Interviewer: How does the starting antibody Fv sit on its target, a Flavobacterium secretion system C-terminal sorting domain-containing protein?

Target: MDGISYYPNPVKEELHLTWNLVANKLVKSIYLHDLNGRVLKTYSNLEHTSSYKISFFDYPQGTYLVVVQYNTNEQKTIKIVKK

Starting design: VH: QVQLQQPGAELVRPGASVKLSCKASGYTFDNTIINWFKQRPDQGLEWIGRILVIFDIVHYNQKFKDKAILTVDRSSSTAYMQLSSLTSEDSAVYYCTRTAIGGVPELIYEYWGQGTSVTVSS VL: DVVMTQTPLSLPVSLGDQASISCRSSQTLDDSNGNTYLHWYLQKPGQSPKLLIYKVSNRASGVPDRFSGSGSGTDFTLKISRVEAEDLGVYFCSQSSTSVWTFGGGTKLEIK

Computed backbone of the complex, before any changes:
Amino acid sequence: MDGISYYPNPVKEELHLTWNLVANKLVKSIYLHDLNGRVLKTYSNLEHTSSYKISFFDYPQGTYLVVVQYNTNEQKTIKIVKK
Amino acid sequence: QVQLQQPGAELVRPGASVKLSCKASGYTFDNTIINWFKQRPDQGLEWIGRILVIFDIVHYNQKFKDKAILTVDRSSSTAYMQLSSLTSEDSAVYYCTRTAIGGVPELIYEYWGQGTSVTVSS
Amino acid sequence: DVVMTQTPLSLPVSLGDQASISCRSSQTLDDSNGNTYLHWYLQKPGQSPKLLIYKVSNRASGVPDRFSGSGSGTDFTLKISRVEAEDLGVYFCSQSSTSVWTFGGGTKLEIK
């Protein structure tokens, strides 16, 4: 499957994302959004990766969006709660 | 290309309600935040609220929470704002805007509708 | 709410002049990641606002290089190096640093 595994949620310090490398559907970028539409952080050039760690240590408690952009222009949006 | 279609004008009576539409074109409606703004010549632009389409999460400016209701219809790619108990203070141009989530790297106001001019008149 | 104060309210110019518009916020627009959430829009008569500059100094697609933005914290400036007729209209600064987005009162750029 081409899904994204992620843990922990809720997150306290680090969010761990993992996925399988699929030849024609690679993770290109990850965007961290708040619920107000701001892009808080962009992680780029991920085409040769199968995992990534996002630090939430410095963010206030609340709900965030982690948007995974594939090289196919598909997106997966993950709702993450910071505690 | 993302476009936001709004009707040009609405003439309504005091005390009535109006439901303003904002029809988006494109595959990415679920991956958007729709914002609504009010503009009067003497008060500039005011942010009314936003709706995160994919999770149906709405956030209102406290000033408008008893005036406006934001909804979406995902099957028709249309956002709505209902304004209630209309008075002359509600006569304004109302804009919807679209901000993409993800592939639009940091432009919060990337696309604006052309606005709907609401006139509240007896 | 973050109050955005724009000056001047009206800016009459001759074509070819340099124009400068000031925007001041009631609190910092910076975050801990180095982002500063200050944006500029131009609204021409009868049109919706169009984004000119985002995050202080970044020109939106299609915006000529005669437009430049600068500033940090609470004080920001938009400059137009050589005003052309197509630049006339009302300029707004805006902030998205908080959940409630707010705008300056506008500066009308007009030919004297």

Designer: All structures and outcomes here are computed; none is measured. Numbering runs sequentially along each chain, and residues without a VH or VL label are the target's.

On the target's strands, VH Leu52 and VH Phe55 cover Leu65, VH Ile101 lies against His33 and Val67, and the VH Gly102 backbone hydrogen-bonds to His33. Along a target loop, VH Arg50 hydrogen-bonds to Asn36, while VL Tyr37 and VL Ser97 hold Arg38.

Interviewer: The first trial puts valine in place of VH Phe55, which rests on Leu65, Thr77 and Lys79, and arginine in place of VL Lys55, which grazes Val39. Is binding up, down or flat?

Designer: Predicted flat, so neither stays. Valine only brushes Leu65, while arginine hydrogen-bonds to the Val39 backbone. Losses and gains may cancel.

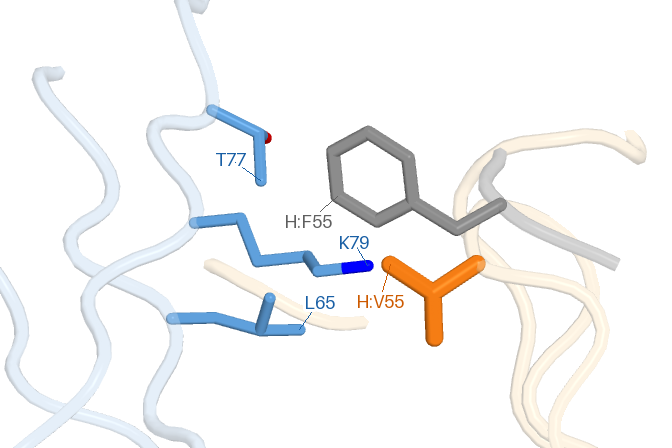
VH Phe55 (gray) to valine (orange), with target Leu65, Thr77 and Lys79 (blue). In every panel, a dashed line is a polar contact in that particular model; the text follows the consensus of the predictions, so the two can differ.

Interviewer: Is proline in place of VH Val104, which skims Val39, favourable?

Designer: Yes, it is predicted favourable and carries forward. Proline only grazes Tyr31, so the benefit may come from stiffening CDR-H3.

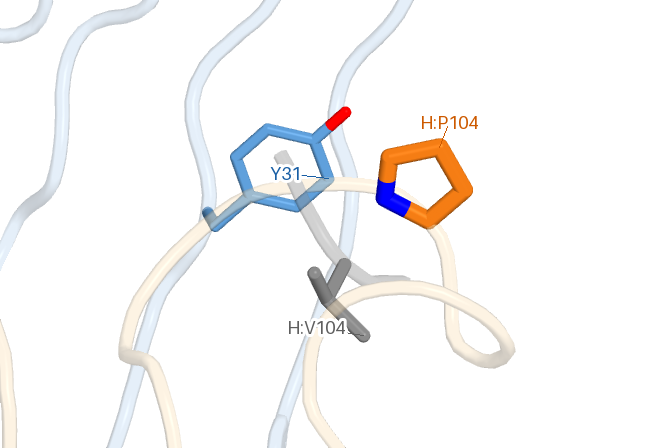
Proline replacing VH Val104, with target Tyr31.

Interviewer: Take aspartate in place of VH Asn31, lightly touching Gln75 and Thr77, and proline in place of VL Tyr37, against Arg38. This about equals the best design so far: true or false?

Designer: False; predicted binding is worse. Aspartate meets Gln75, but proline loses Arg38. That loss may matter, though neither mutation is isolated.

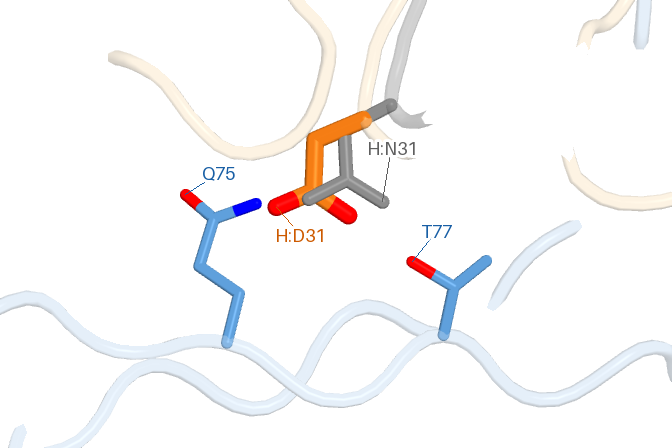
Aspartate replacing VH Asn31, with target Gln75 and Thr77.

Interviewer: Would isoleucine in place of VH Gly103, which brushes Tyr31 and Gln69, strengthen the grip?

Designer: No, the modelled grip weakens. Isoleucine skims Tyr31 and Val39, and VH Pro104 settles against Tyr31. These contacts don't explain the decline.

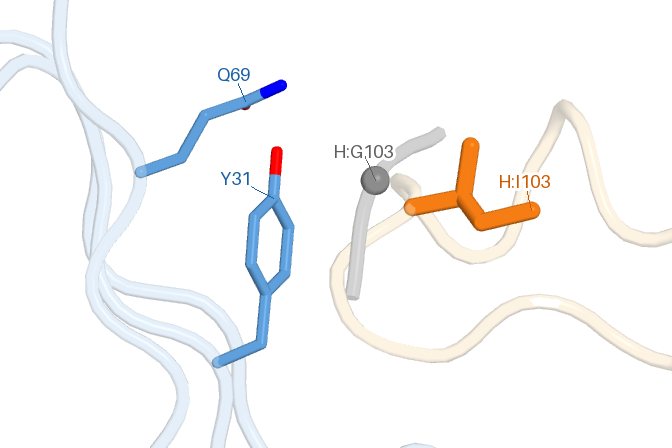
Isoleucine replacing VH Gly103, with target Tyr31 and Gln69.

Interviewer: VH Ile33 grazes Leu35, Asn36 and Gly37, and VH Gly102 bonds to His33. With aspartate and arginine in their respective places, is binding up, down or flat?

Designer: Far down in the prediction, with no reliable placement of the binder. New charges and bulk may disrupt the fit, but I can't separate their effects.

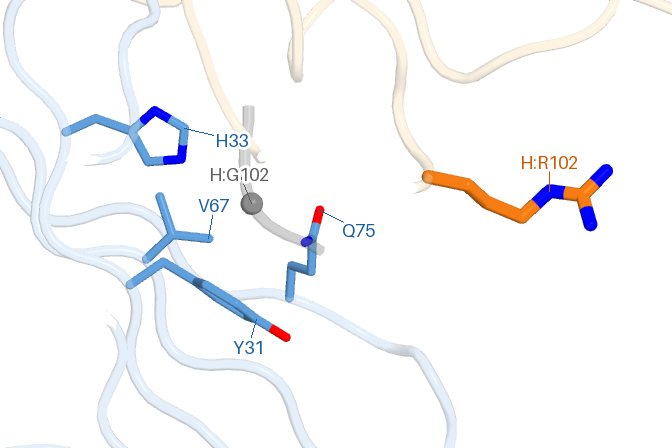
Arginine replacing VH Gly102, overlaid on the earlier design's pose, with target Tyr31, His33, Val67 and Gln75.

Interviewer: Is phenylalanine in place of VH Ile54, which just reaches Thr77, a favourable mutation?

Designer: No, it is predicted to be strongly unfavourable. The ring finds no lasting contact, although VH Leu52 gains Leu35. Perhaps CDR-H2 accommodates the larger side chain poorly.

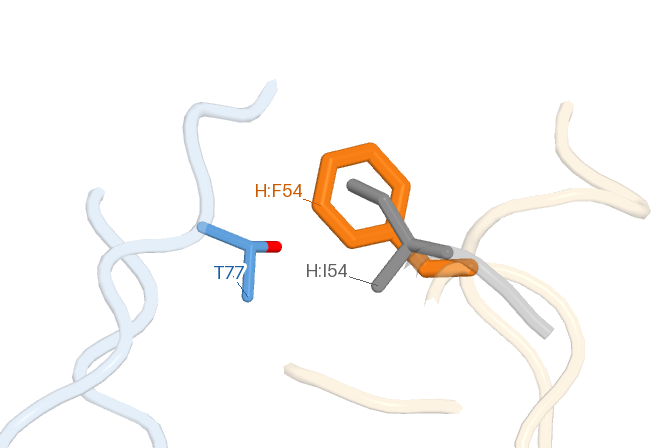
Phenylalanine replacing VH Ile54, with target Thr77.

Interviewer: Consider aspartate in place of VH Gly103, beside Tyr31 and Gln69, with tryptophan in place of VL Tyr37, on Arg38. Binding stays about equal: true or false?

Designer: False; computed binding is worse. Tryptophan covers Arg38 and Leu40, while aspartate brushes Tyr31, Gln69 and Gln75. Either could be responsible, despite the wider contact.

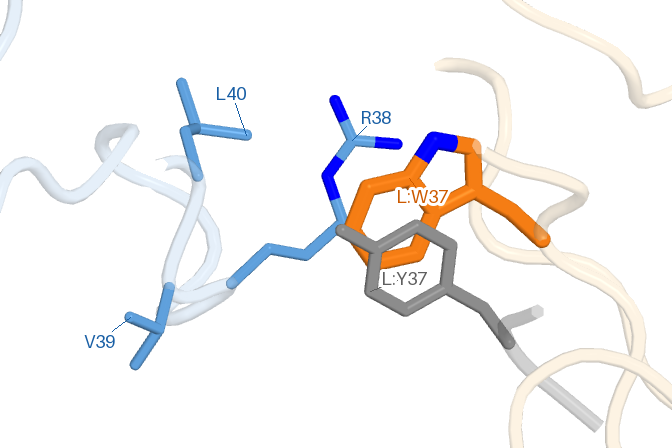
Tryptophan replacing VL Tyr37, with target Arg38, Val39 and Leu40.

Interviewer: Would serine alone in place of VH Gly103, by Tyr31 and Gln69, tighten the hold?

Designer: No, the predicted hold loosens. Serine finds no consistent partner, so it may restrict the backbone while offering nothing in return.

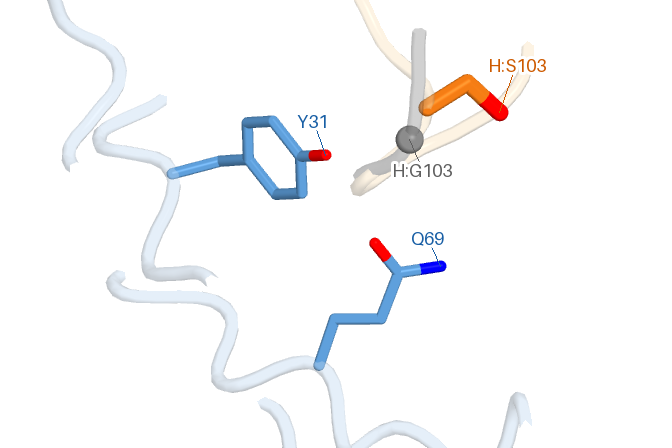
Serine replacing VH Gly103, with target Tyr31 and Gln69.

Interviewer: Up, down or flat for arginine in place of VL Ser96, whose backbone hydrogen-bonds to Arg38?

Designer: Flat, as modelled, so serine stays. The same bond persists, probably because a backbone contact depends little on the side chain.

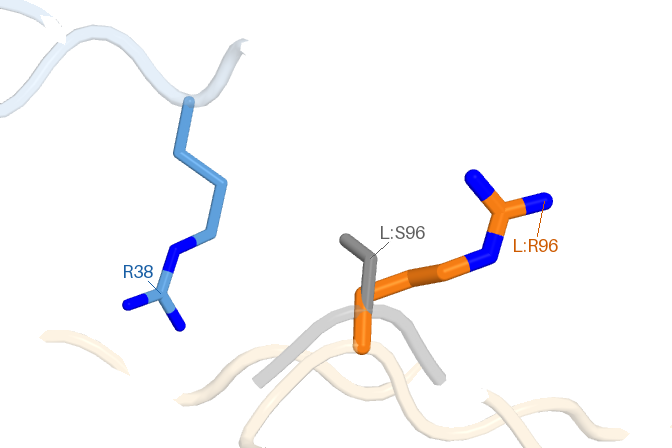
Arginine replacing VL Ser96, with target Arg38.

Interviewer: Does leucine in place of VH Asn31, which skims Gln75 and Thr77, favour binding?

Designer: No, predicted binding is far worse. Leucine lies against Gln75, but its side chain cannot hydrogen-bond. This polar patch seems to suit an amide better.

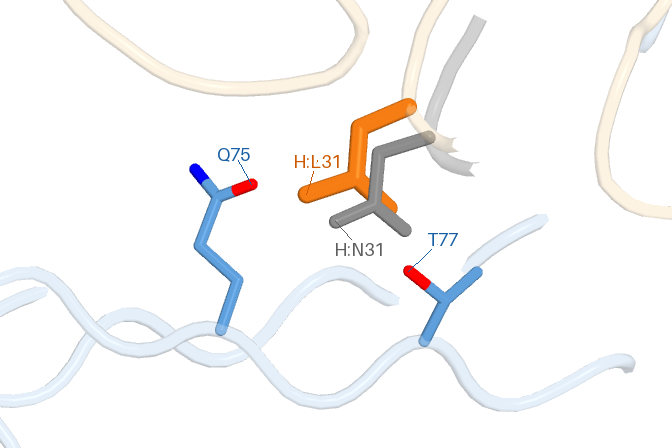
Leucine replacing VH Asn31, with target Gln75 and Thr77.

Interviewer: True or false: histidine in place of VH Gly102, the backbone partner of His33, leaves binding about equal?

Designer: False; it is predicted to bind far worse. Histidine presses on Tyr31, His33 and Val67 and hydrogen-bonds to His33. However, VH Ile101 loses its packing with His33 and Val67, as does VH Arg50 with Asn36. The ring probably crowds out its neighbour.

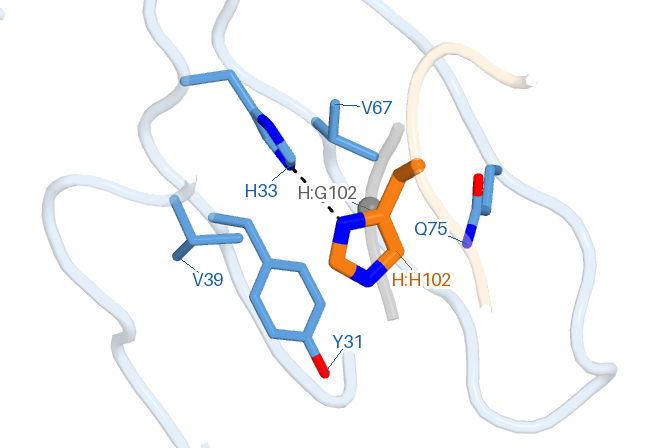
Histidine replacing VH Gly102, with target Tyr31, His33, Val39, Val67 and Gln75.

Interviewer: Would the grip strengthen with leucine in place of VH Phe55, spanning Leu65, Thr77 and Lys79, and phenylalanine in place of VH Ile108, grazing Val39?

Designer: No, it is expected to weaken. Leucine retains only Lys79, and the new phenylalanine just reaches Gly37. Reduced coverage of the strands is plausible, but either mutation could contribute.

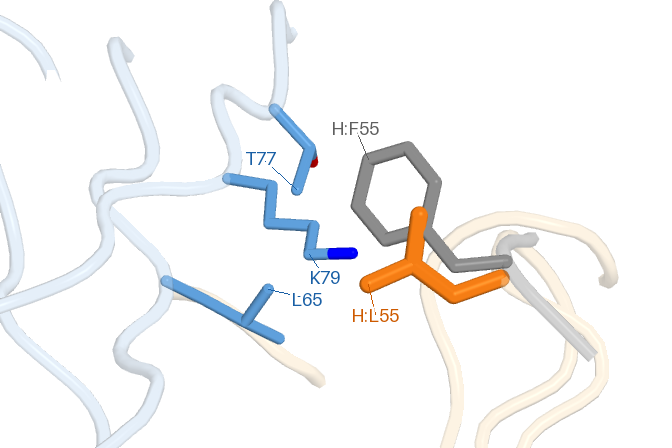
Leucine replacing VH Phe55, with target Leu65, Thr77 and Lys79.

Interviewer: Take valine in place of VH Ile108, near Val39, and arginine in place of VL Tyr37, against Arg38. Up, down or flat?

Designer: Predicted down. Valine has no stable contact, and arginine stays against Arg38, where like charges may repel. VH Ile101 also loses His33, while VH Ile57 gains Leu35 and VH His59 bonds to Asn36, so the cause is uncertain.

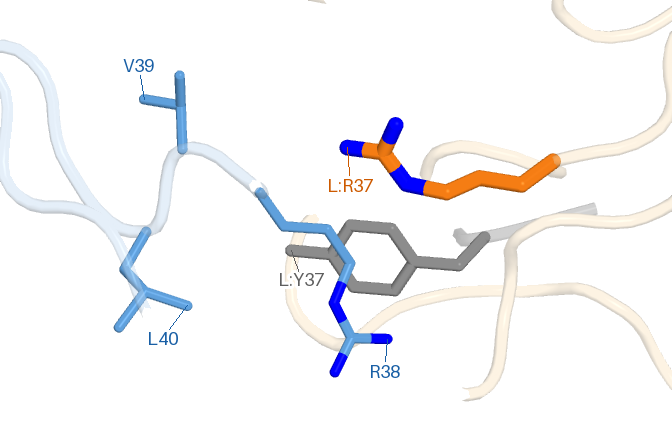
Arginine replacing VL Tyr37, with target Arg38, Val39 and Leu40.

Interviewer: Is it favourable to put leucine in place of VH Ile101, on His33, Val67 and Thr77, and arginine in place of VH Gly103, brushing Tyr31 and Gln69?

Designer: Yes, the prediction improves, and both join VH Pro104. Leucine rests on His33 and Leu65 with a backbone hydrogen bond to Gln75; arginine merely grazes His33. VH Ile54 now lies against Thr77, and VH Pro104 against Tyr31 and Val39. CDR-H3 may seat better, but the credit belongs to the pair.

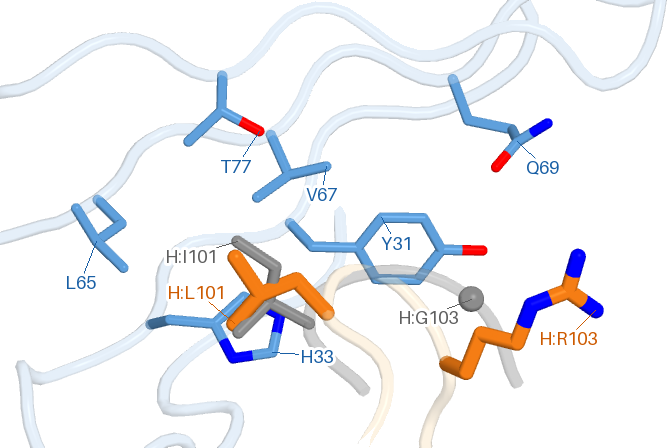
Leucine and arginine replacing VH Ile101 and VH Gly103, with target Tyr31, His33, Leu65, Val67, Gln69 and Thr77.

Interviewer: Consider valine in place of VH Leu52, on Leu65, and asparagine in place of VH Pro105, which lacks a regular contact. This about matches the best design so far: true or false?

Designer: False; predicted binding is better, and both stay. Valine keeps Leu65, and asparagine finds no steady partner. VH Gly102 gains a backbone hydrogen bond to Gln75, while VH Pro104 loses Val39. A loop adjustment may explain the gain, through either mutation or both.

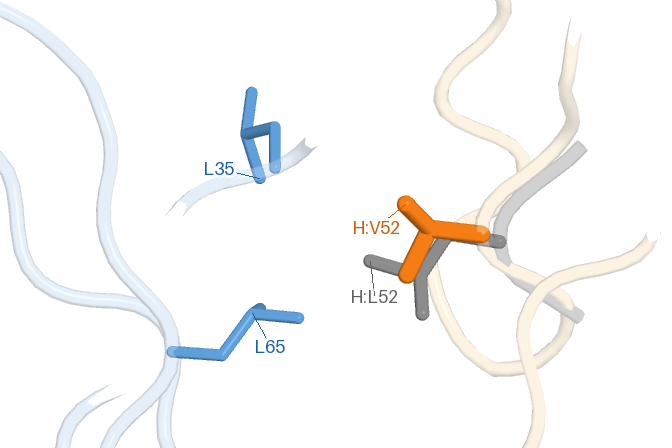
Valine replacing VH Leu52, with target Leu35 and Leu65.

Interviewer: Would arginine in place of VL Asn33, now skimming Leu40, strengthen the grip?

Designer: No, modelled binding stays roughly level, so asparagine remains. Arginine leans on Leu40 and VH Asn31 hydrogen-bonds to Thr77, without evident benefit.

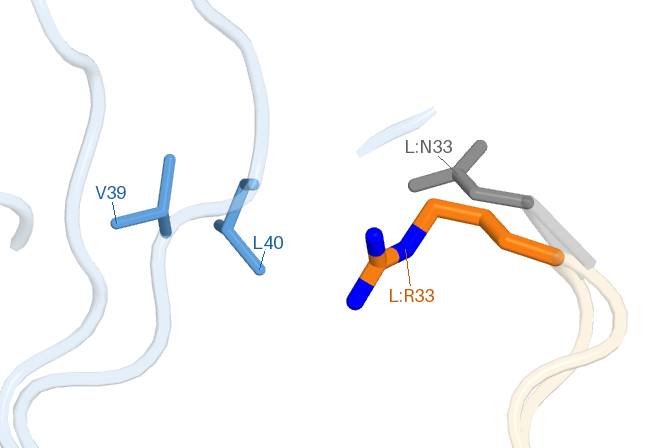
Arginine replacing VL Asn33, with target Val39 and Leu40.

Interviewer: Which design is best overall?

Designer: The one carrying Val52, Leu101, Arg103, Pro104 and Asn105, all in VH. It is predicted to bind far better than the start, with a confidently modelled interface.

Final design: VH: QVQLQQPGAELVRPGASVKLSCKASGYTFDNTIINWFKQRPDQGLEWIGRIVVIFDIVHYNQKFKDKAILTVDRSSSTAYMQLSSLTSEDSAVYYCTRTALGRPNELIYEYWGQGTSVTVSS VL: DVVMTQTPLSLPVSLGDQASISCRSSQTLDDSNGNTYLHWYLQKPGQSPKLLIYKVSNRASGVPDRFSGSGSGTDFTLKISRVEAEDLGVYFCSQSSTSVWTFGGGTKLEIK

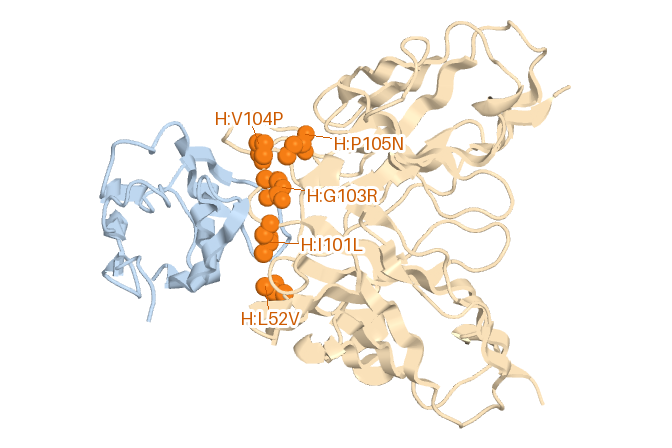
The final complex, with the target pale blue, the binder pale orange and the changed side chains as orange spheres.

Interviewer: What does this target want from a binder?

Designer: The predictions favour hydrophobic cover of its strands: VH Val52, VH Phe55 and VH Leu101 around Leu65, with the phenylalanine extending over Thr77 to Lys79, the leucine reaching His33, and VH Pro104 on Tyr31. They favour glycine at VH 102, bonding through its backbone to His33 and Gln75, and an amide at VH 31 for Gln75.

Along the target loop, the preferred design sets aliphatic VH Ile57 on Leu35 and aromatic VL Tyr37 on Arg38. Hydrogen bonds run from VH Arg50 to Asn36, from VH Glu106 to the Val39 backbone, and from the VL Ser97 backbone to Arg38.

The predictions discourage bulk at VH 102, leucine at VH 31, phenylalanine at VH 54, and isoleucine or serine at VH 103, where arginine is supported only alongside VH Leu101. Replacing VL Tyr37 also looks risky, though that evidence comes entirely from paired mutations.